Sequence variants of a minibinder against a spondin domain-containing protein

The target was a spondin domain-containing protein from Gammaproteobacteria.

Target sequence: MLSQTHFPRALGLSALVVLGLSACGSDNTKPTESAVDTPEPVQYRYQVTLTNLTQAQPLSPIAGVLHQQGQFWRIGEPASGALETLAEGGDNSAFLANTEVIAHYGGEAPISPGHTDEFTLSVEDVADSKLTLATMLVNTNDAFTGVNAVDLTPLAAGQSISLYGHGYDAGTEGNSELAQFIPGPAGMGEGFNAIRDDTNFVALHPGVVSADDGLAQSALGAQHRFDNPVIKVVITRIE

Starting binder sequence: MKKEFTKEEKEEIKKEMREQWKFLKKIFPGDPEMALMGIFLKGFKLLGLEPVIRYIEKNNLDPKEFDVDKFLEEVLN

A model of the two together, with the target as the first chain:
Amino acid sequence: MLSQTHFPRALGLSALVVLGLSACGSDNTKPTESAVDTPEPVQYRYQVTLTNLTQAQPLSPIAGVLHQQGQFWRIGEPASGALETLAEGGDNSAFLANTEVIAHYGGEAPISPGHTDEFTLSVEDVADSKLTLATMLVNTNDAFTGVNAVDLTPLAAGQSISLYGHGYDAGTEGNSELAQFIPGPAGMGEGFNAIRDDTNFVALHPGVVSADDGLAQSALGAQHRFDNPVIKVVITRIE
Amino acid sequence: MKKEFTKEEKEEIKKEMREQWKFLKKIFPGDPEMALMGIFLKGFKLLGLEPVIRYIEKNNLDPKEFDVDKFLEEVLN
């Protein structure tokens, strides 16, 4: 839907090179713009799968984007507003609308533990895309996972790469009470109480500590614990 | 903000929530908890956090008995 980022136009340059070749002086007719020698745009198409590796952490609808520059988060720095919104409530819309985005996929449903979401991203005449994915660990107050600015340039058609995503804490305070009320695999009304304090910066998430880990008052069992990695991502260039 | 949705916005929200609920029940047919989580996530996006949280706090939720139309009526007034 929204490859409407502000940058894409500079990248159509490769398509312009051949426009003039028909002008080799054959002359006579107006065959010039018949576009006989205009090359078709080169398609770059990627199939992406994201598998939820956790036992008990549903993932919010995915934000998946292609971009050419930047990173969407950095450990030790404050989360962007878009990342904060995604990590706290699973709303990927602002993340997908970032001005650096040249193609995107927004999931429409949460991803159950052990399940995979699959989608395709495409761009024309852009050989140097980076992939970023983000999704919320729903049974937390502001934890998210993803892969950040993965360089797809080395992928030739038919090749795949596999990555693991870690859990991150977005370092925000806005939705700590929300996590207590969202129903999840832990059951209705139990909520979560293994929420650590917000730190005002993105950091690796230490995981949920359960009653089976010695927190006698925790309502969470060992099955709700998660460790890194929390997702597996496979990216295949299919064109 | 007490900015409330216009009548037209309310009708669009209801349409989107009902369509989402049908979709969620279809993809989570044996998992009412996942479906309920999904519709509340959609609610956060369309309605904001506070109205949805207030609904959750005031109701004893049973995922098997969730009624999206009752939810919308209560939240949108």

All structures here were predicted by computation, and all outcomes were calculated from their interfaces rather than measured.

Step 1 made three swaps in the starting binder, L24F, L41F and L61R, and the modelled interaction got weaker. Leu24 in helix 1 had grazed the target's Ala109 and Pro110, Leu41 in helix 2 had rested on the target's Ser60, and Leu61, in a loop, had lain against the target's Met188. The variant could not be placed reliably on the target, so its new contacts were unknown. The added rings may have crowded the interface, or arginine may have suited a methionine neighbour poorly, but these effects could not be separated.

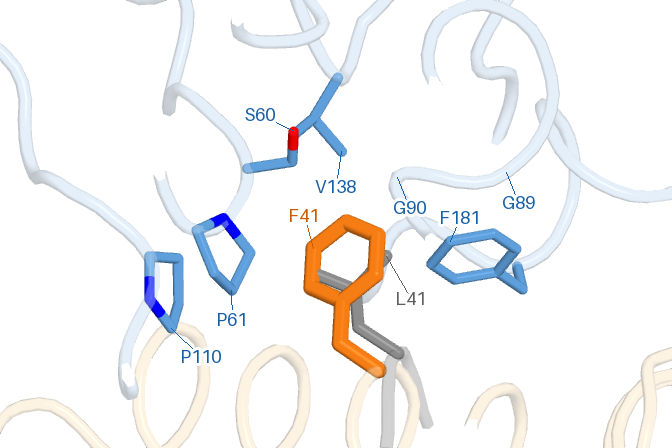
The L41F swap near target residues Ser60, Pro61 and Val138, with the old side chain in gray, the new one in orange and the target's residues in blue. The close-ups each come from a single predicted structure, whose polar contacts are dashed; the discussion ignores those that don't recur across predictions.

Step 2 applied E33Y, F44P and L76I to the starting design and gave what was expected to be a weaker binder. In helix 2, Glu33 had only brushed the target's Pro185, and Phe44 its Gly89 and Ile182. Leu76 in helix 4 had made no lasting contact. No dependable pose emerged. Proline lacks the backbone NH that a helix uses for hydrogen bonding, making F44P a plausible cause, though it was not tested alone.

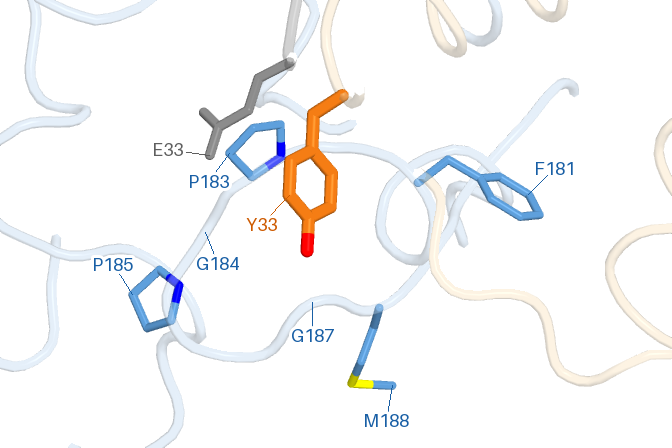
The E33Y swap, with target residues Pro183, Gly184, Pro185 and Met188.

In step 3, I53R alone made the modelled interaction much weaker. Ile53 in the binder's helix 3 had sat against the target's Leu178 and Phe181, and with arginine there the binder found no clear placement. In the starting pose, the swap probably pushed a charge into a hydrophobic contact. The starting sequence remained the working design.

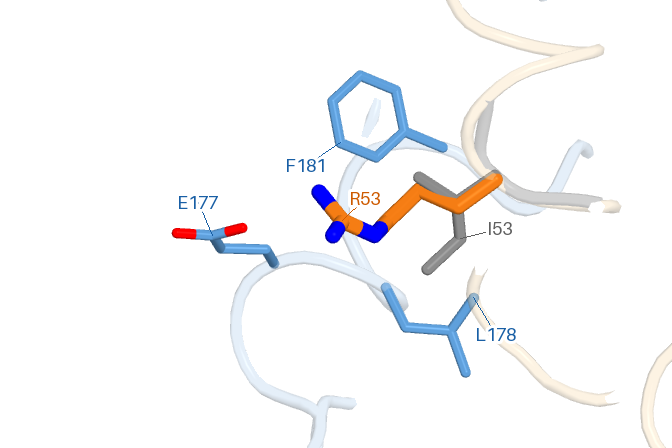
I53R laid onto the starting pose, beside target residues Glu177, Leu178 and Phe181.

Step 4 combined F23E, M37W and F44E, and the result was expected to be a far weaker binder. Phe23 in helix 1 had covered the target's Glu108 and Ala109, Met37 in helix 2 had pressed on its Pro58 and Val138, and Phe44 had made only light contact. The variant had no trustworthy pose and was dropped. Glutamate beside Glu108 could have been repelled, and tryptophan could have been too large, but no single swap could be blamed.

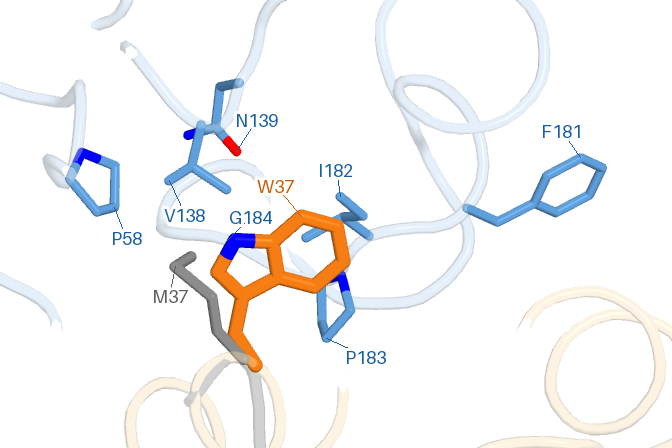
M37W overlaid on the starting pose, among target residues Pro58, Val138 and Asn139.

With M37T in step 5, the modelled interaction got stronger. Where methionine had packed against the target's Pro58 and Val138, the shorter threonine only just reached them, and the binder shifted on the target. In the new pose, the binder's Phe44 lay against the target's Gly89, its Leu49 had moved from the target's Leu178 to Glu88, and its Ile53 had no persistent partner. Since position 37 itself lost contact, the gain probably came from a smaller side chain letting the binder settle differently. This variant became the working design.

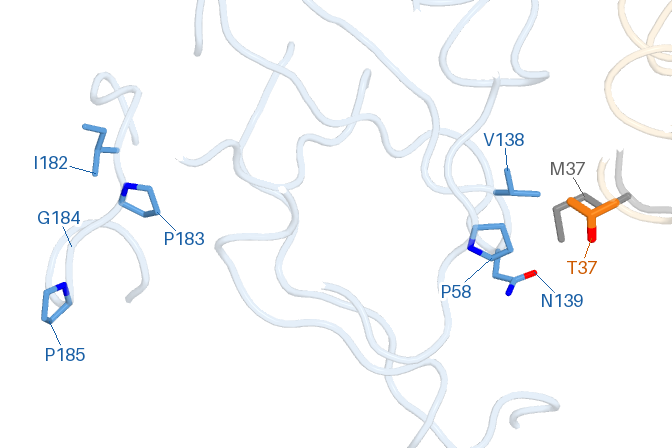
The M37T swap, with target residues Pro58, Val138 and Asn139.

Step 6 added G38M, which greatly weakened the modelled interaction. Gly38 in the binder's helix 2 had just skimmed the target's Pro110, and the methionine variant could not be positioned with confidence. Glycine lets a helix approach another surface very closely, so its faint contact may have marked a spot with no room for a long side chain. The glycine stayed.

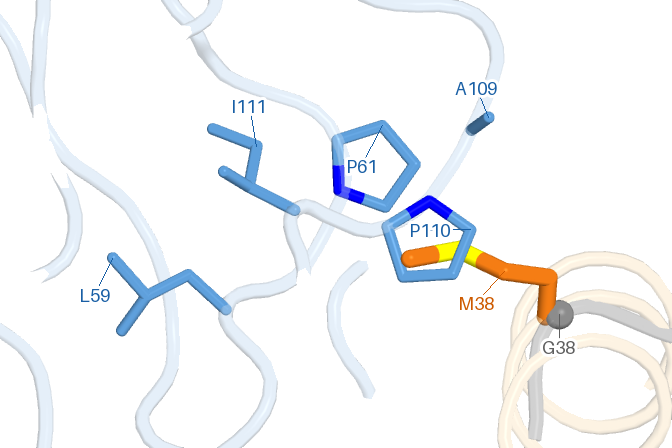
G38M laid onto the working design's pose, near target residues Pro61, Pro110 and Ile111.

Step 7 brought in K2L, M34R and L49Y, for a variant expected to bind much more weakly. Lys2, near the binder's N-terminus, had had no regular contact with the target. Met34 in helix 2 had nestled among the target's Pro58, Pro110 and Ser112, and Leu49 in helix 3 had leaned on its Glu88. No reliable pose was found. Burying a charge between two prolines seemed the likeliest problem, although the tyrosine could also have contributed.

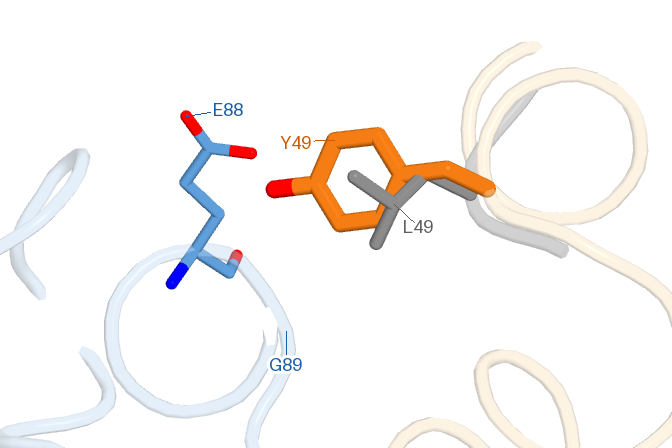
L49Y overlaid on the working design's pose, beside target residues Glu88 and Gly89.

Step 8 tried M34G by itself, and the modelled interaction became far weaker. The swap removed the side chain that had bridged the target's Pro58, Pro110 and Ser112, and the binder's placement became uncertain. Glycine presumably left that space empty, and it may also have loosened the helix.

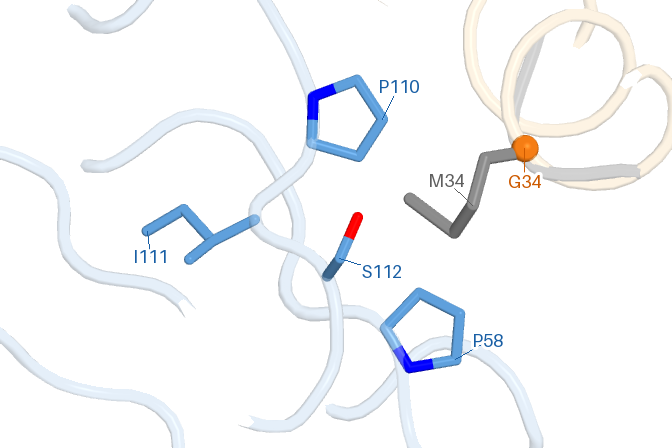
M34G on the working design's pose, with target residues Pro58, Pro110 and Ser112.

The M34Y variant of step 9 was also expected to be a much weaker binder. It gave no convincing pose in which tyrosine took over methionine's contacts. Aromatic rings often stack well on proline, but this site may have been too tight for a rigid ring. The working design still carried only M37T.

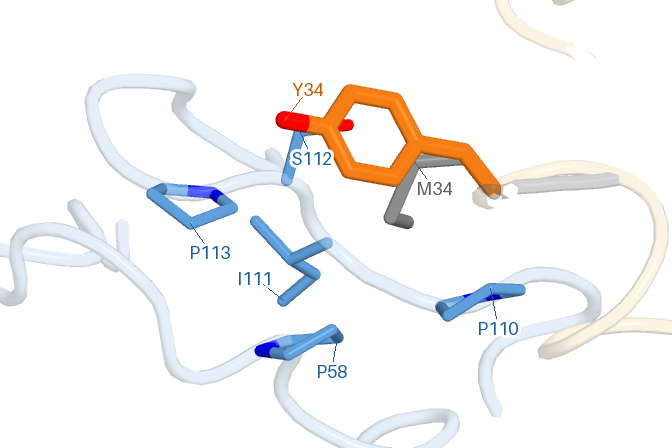
M34Y on the working design's pose, with target residues Pro58, Pro110, Ser112 and Pro113.

Step 10 made T37I, F44H and I53R together, and the modelled interaction got stronger. Ile37 packed against the target's Pro58, which threonine had only grazed. His44 kept phenylalanine's contact with the target's Gly89 and added a hydrogen bond to that residue's backbone, something a phenyl ring cannot offer. Arg53 lightly touched the target's Gln180. The same arginine had been very costly in step 3, and was probably tolerated now because the shifted pose had taken position 53 off the target's Leu178 and Phe181. The gain could not be assigned to any one swap, and all three entered the working design.

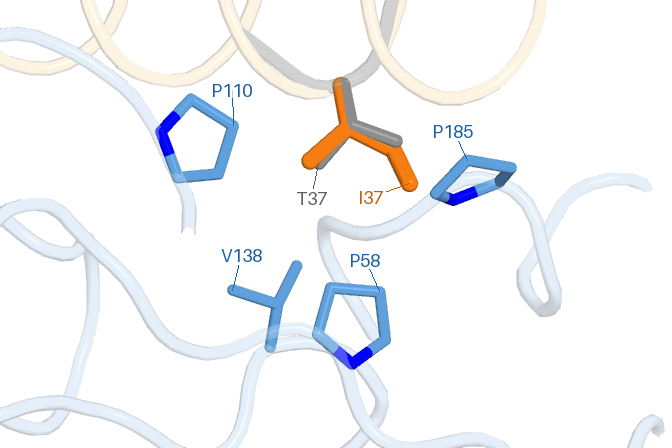
T37I, with the previous binder laid onto the new pose, near target residues Pro58, Pro110 and Val138.

In step 11, M34F left the modelled interaction far weaker. The binder's Met34 had still been lodged against the target's Pro58, Pro110 and Ser112, and phenylalanine gave no well-defined complex. As this ring has no hydroxyl, the result suggested that tyrosine's trouble had been shape or bulk more than polarity.

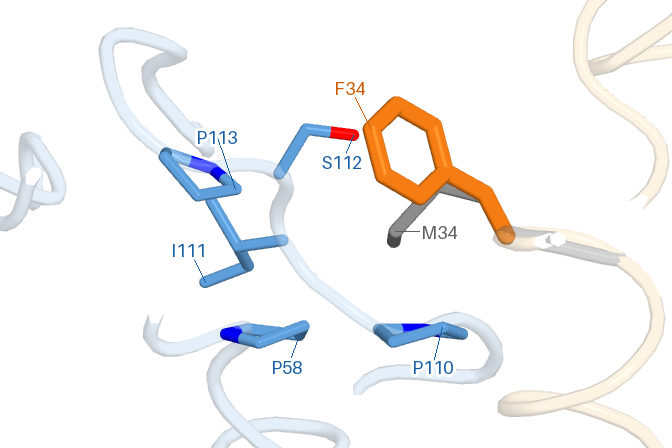
M34F laid onto the working design's pose, among target residues Pro58, Pro110 and Ser112.

Step 12, M34Q, produced a design expected to be a much weaker binder, again without a dependable pose. Glutamine is flexible and close to methionine in length, but its amide needs hydrogen-bond partners that the target's proline rings cannot supply. Taken together, the swaps at position 34 implied a need for a side chain that was at once long, pliable and nonpolar. Met34 was kept.

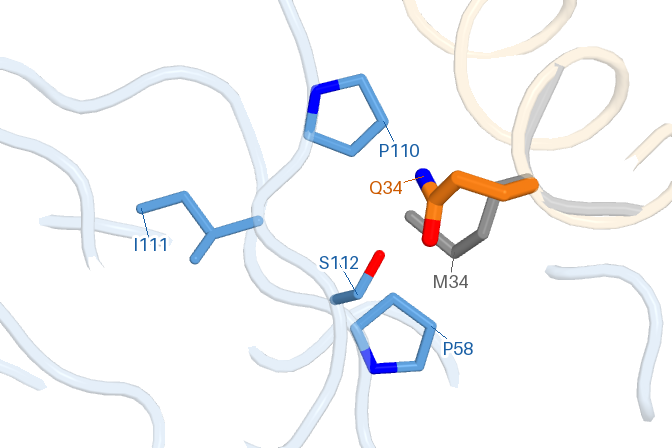
M34Q overlaid on the working design's pose, with target residues Pro58, Pro110, Ile111 and Ser112.

Step 13 tested H44I, and the modelled interaction weakened sharply. The binder's His44 had both lain against the target's Gly89 and hydrogen-bonded to its backbone, whereas the isoleucine variant could not be placed reliably. Glycine leaves its backbone exposed, which probably suited a flat ring with a polar nitrogen better than a branched aliphatic group. Histidine stayed in the working design.

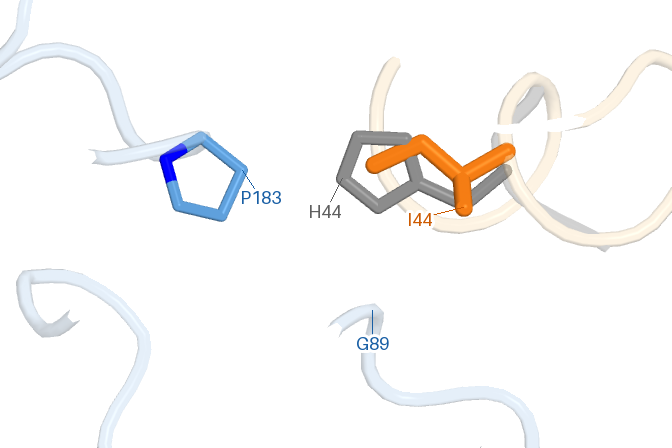
H44I on the working design's pose, beside target residues Gly89 and Pro183.

After L36M in step 14, the modelled interaction was essentially unchanged. Leu36 in the binder's helix 2 had made no consistent contact, while the longer methionine reached the target's Pro185. The extra packing brought no clear benefit, for reasons the contacts did not reveal, and the swap was not carried forward.

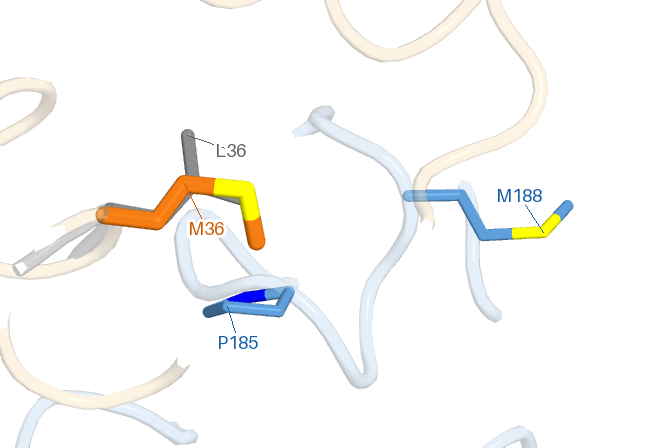
The L36M swap, with target residues Pro185 and Met188.

Step 15 introduced I27K, and the variant was expected to be a stronger binder. Ile27 in helix 1 had scarcely reached the target's Ala109, but lysine packed against it. The binder's Phe28 also gained contact with Ala109, and Phe23 recovered the contact it had made there at the start. No salt bridge appeared, so the benefit may have come from lysine's long hydrocarbon stem and a closer fit around this target loop. The swap joined the working design.

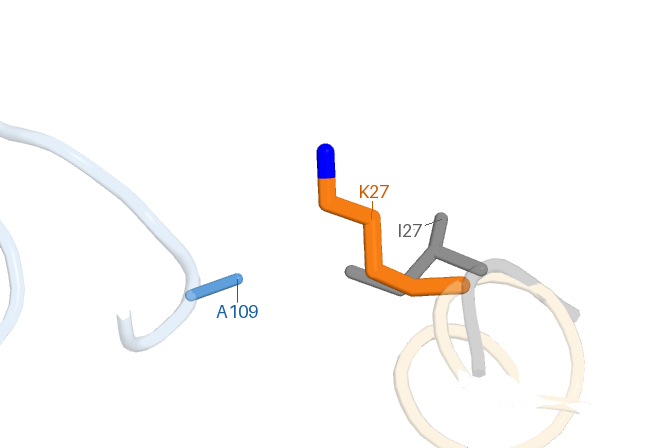
The I27K swap beside target residue Ala109.

Step 16 combined H44Y, L49H and R53L, and the modelled interaction got weaker. Tyr44 lost the hydrogen bond to the target's Gly89 and retained only a glancing contact. His49 rested on the target's Glu88 as leucine had, and neither arginine nor leucine at position 53 held a steady contact at this stage. The loss at Gly89 was the most visible explanation and agreed with step 13, though H44Y was not isolated. None of the three was kept.

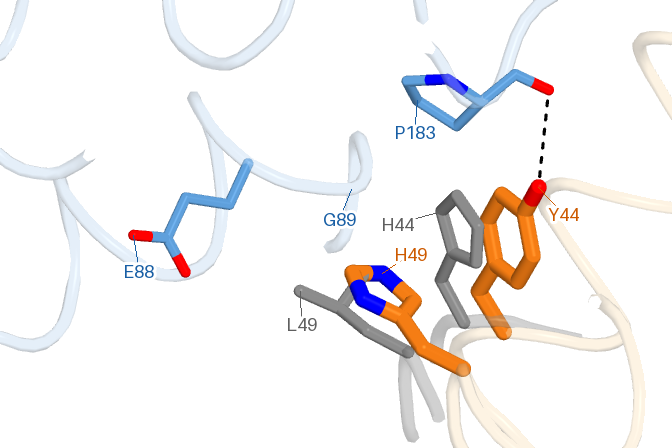
The H44Y and L49H swaps, with target residues Glu88, Gly89 and Pro183.

The best design overall was the working design from step 15, which differed from the start by I27K, M37I, F44H and I53R. It was expected to be a far stronger binder than the starting sequence, and its interface was predicted with confidence.

Final binder sequence: MKKEFTKEEKEEIKKEMREQWKFLKKKFPGDPEMALIGIFLKGHKLLGLEPVRRYIEKNNLDPKEFDVDKFLEEVLN

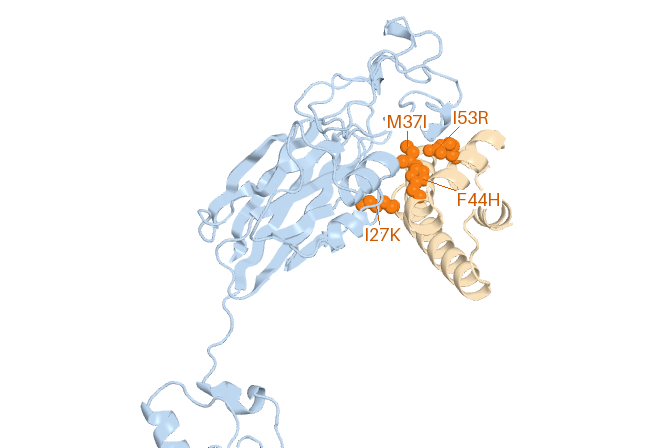
The whole final complex, with the target in pale blue, the binder in pale orange and the side chains that differ from the start as orange spheres.

The predictions favored a binder that fitted closely against the target's loops and hydrogen-bonded to exposed backbone. The clearest preferences were in helix 2: methionine at position 34, among the target's Pro58, Pro110 and Ser112, and histidine at position 44, packed on and bonded to its Gly89. Along the target's loop from Glu108 to Pro110, the binder's Gln20 bonded to the Glu108 backbone while Phe23, Lys27 and Phe28 gathered around Ala109, with lysine preferred to isoleucine at position 27. The binder's Leu41 met the target's Ser60 and Val138, its Lys45 met Asp91 and its Leu49 met Glu88, although none of these three was varied alone.

The predictions also favored keeping the middle of helix 2 compact, with glycine at position 38 and a shorter, branched residue such as threonine or isoleucine at position 37. They argued against a long side chain at 38, against glycine, aromatic or polar residues at 34, and against replacing His44 with a side chain that gave up its backbone hydrogen bond. Arginine at position 53 was disfavored while that position faced the target's Leu178 and Phe181, and appeared acceptable once the pose had moved it away from them.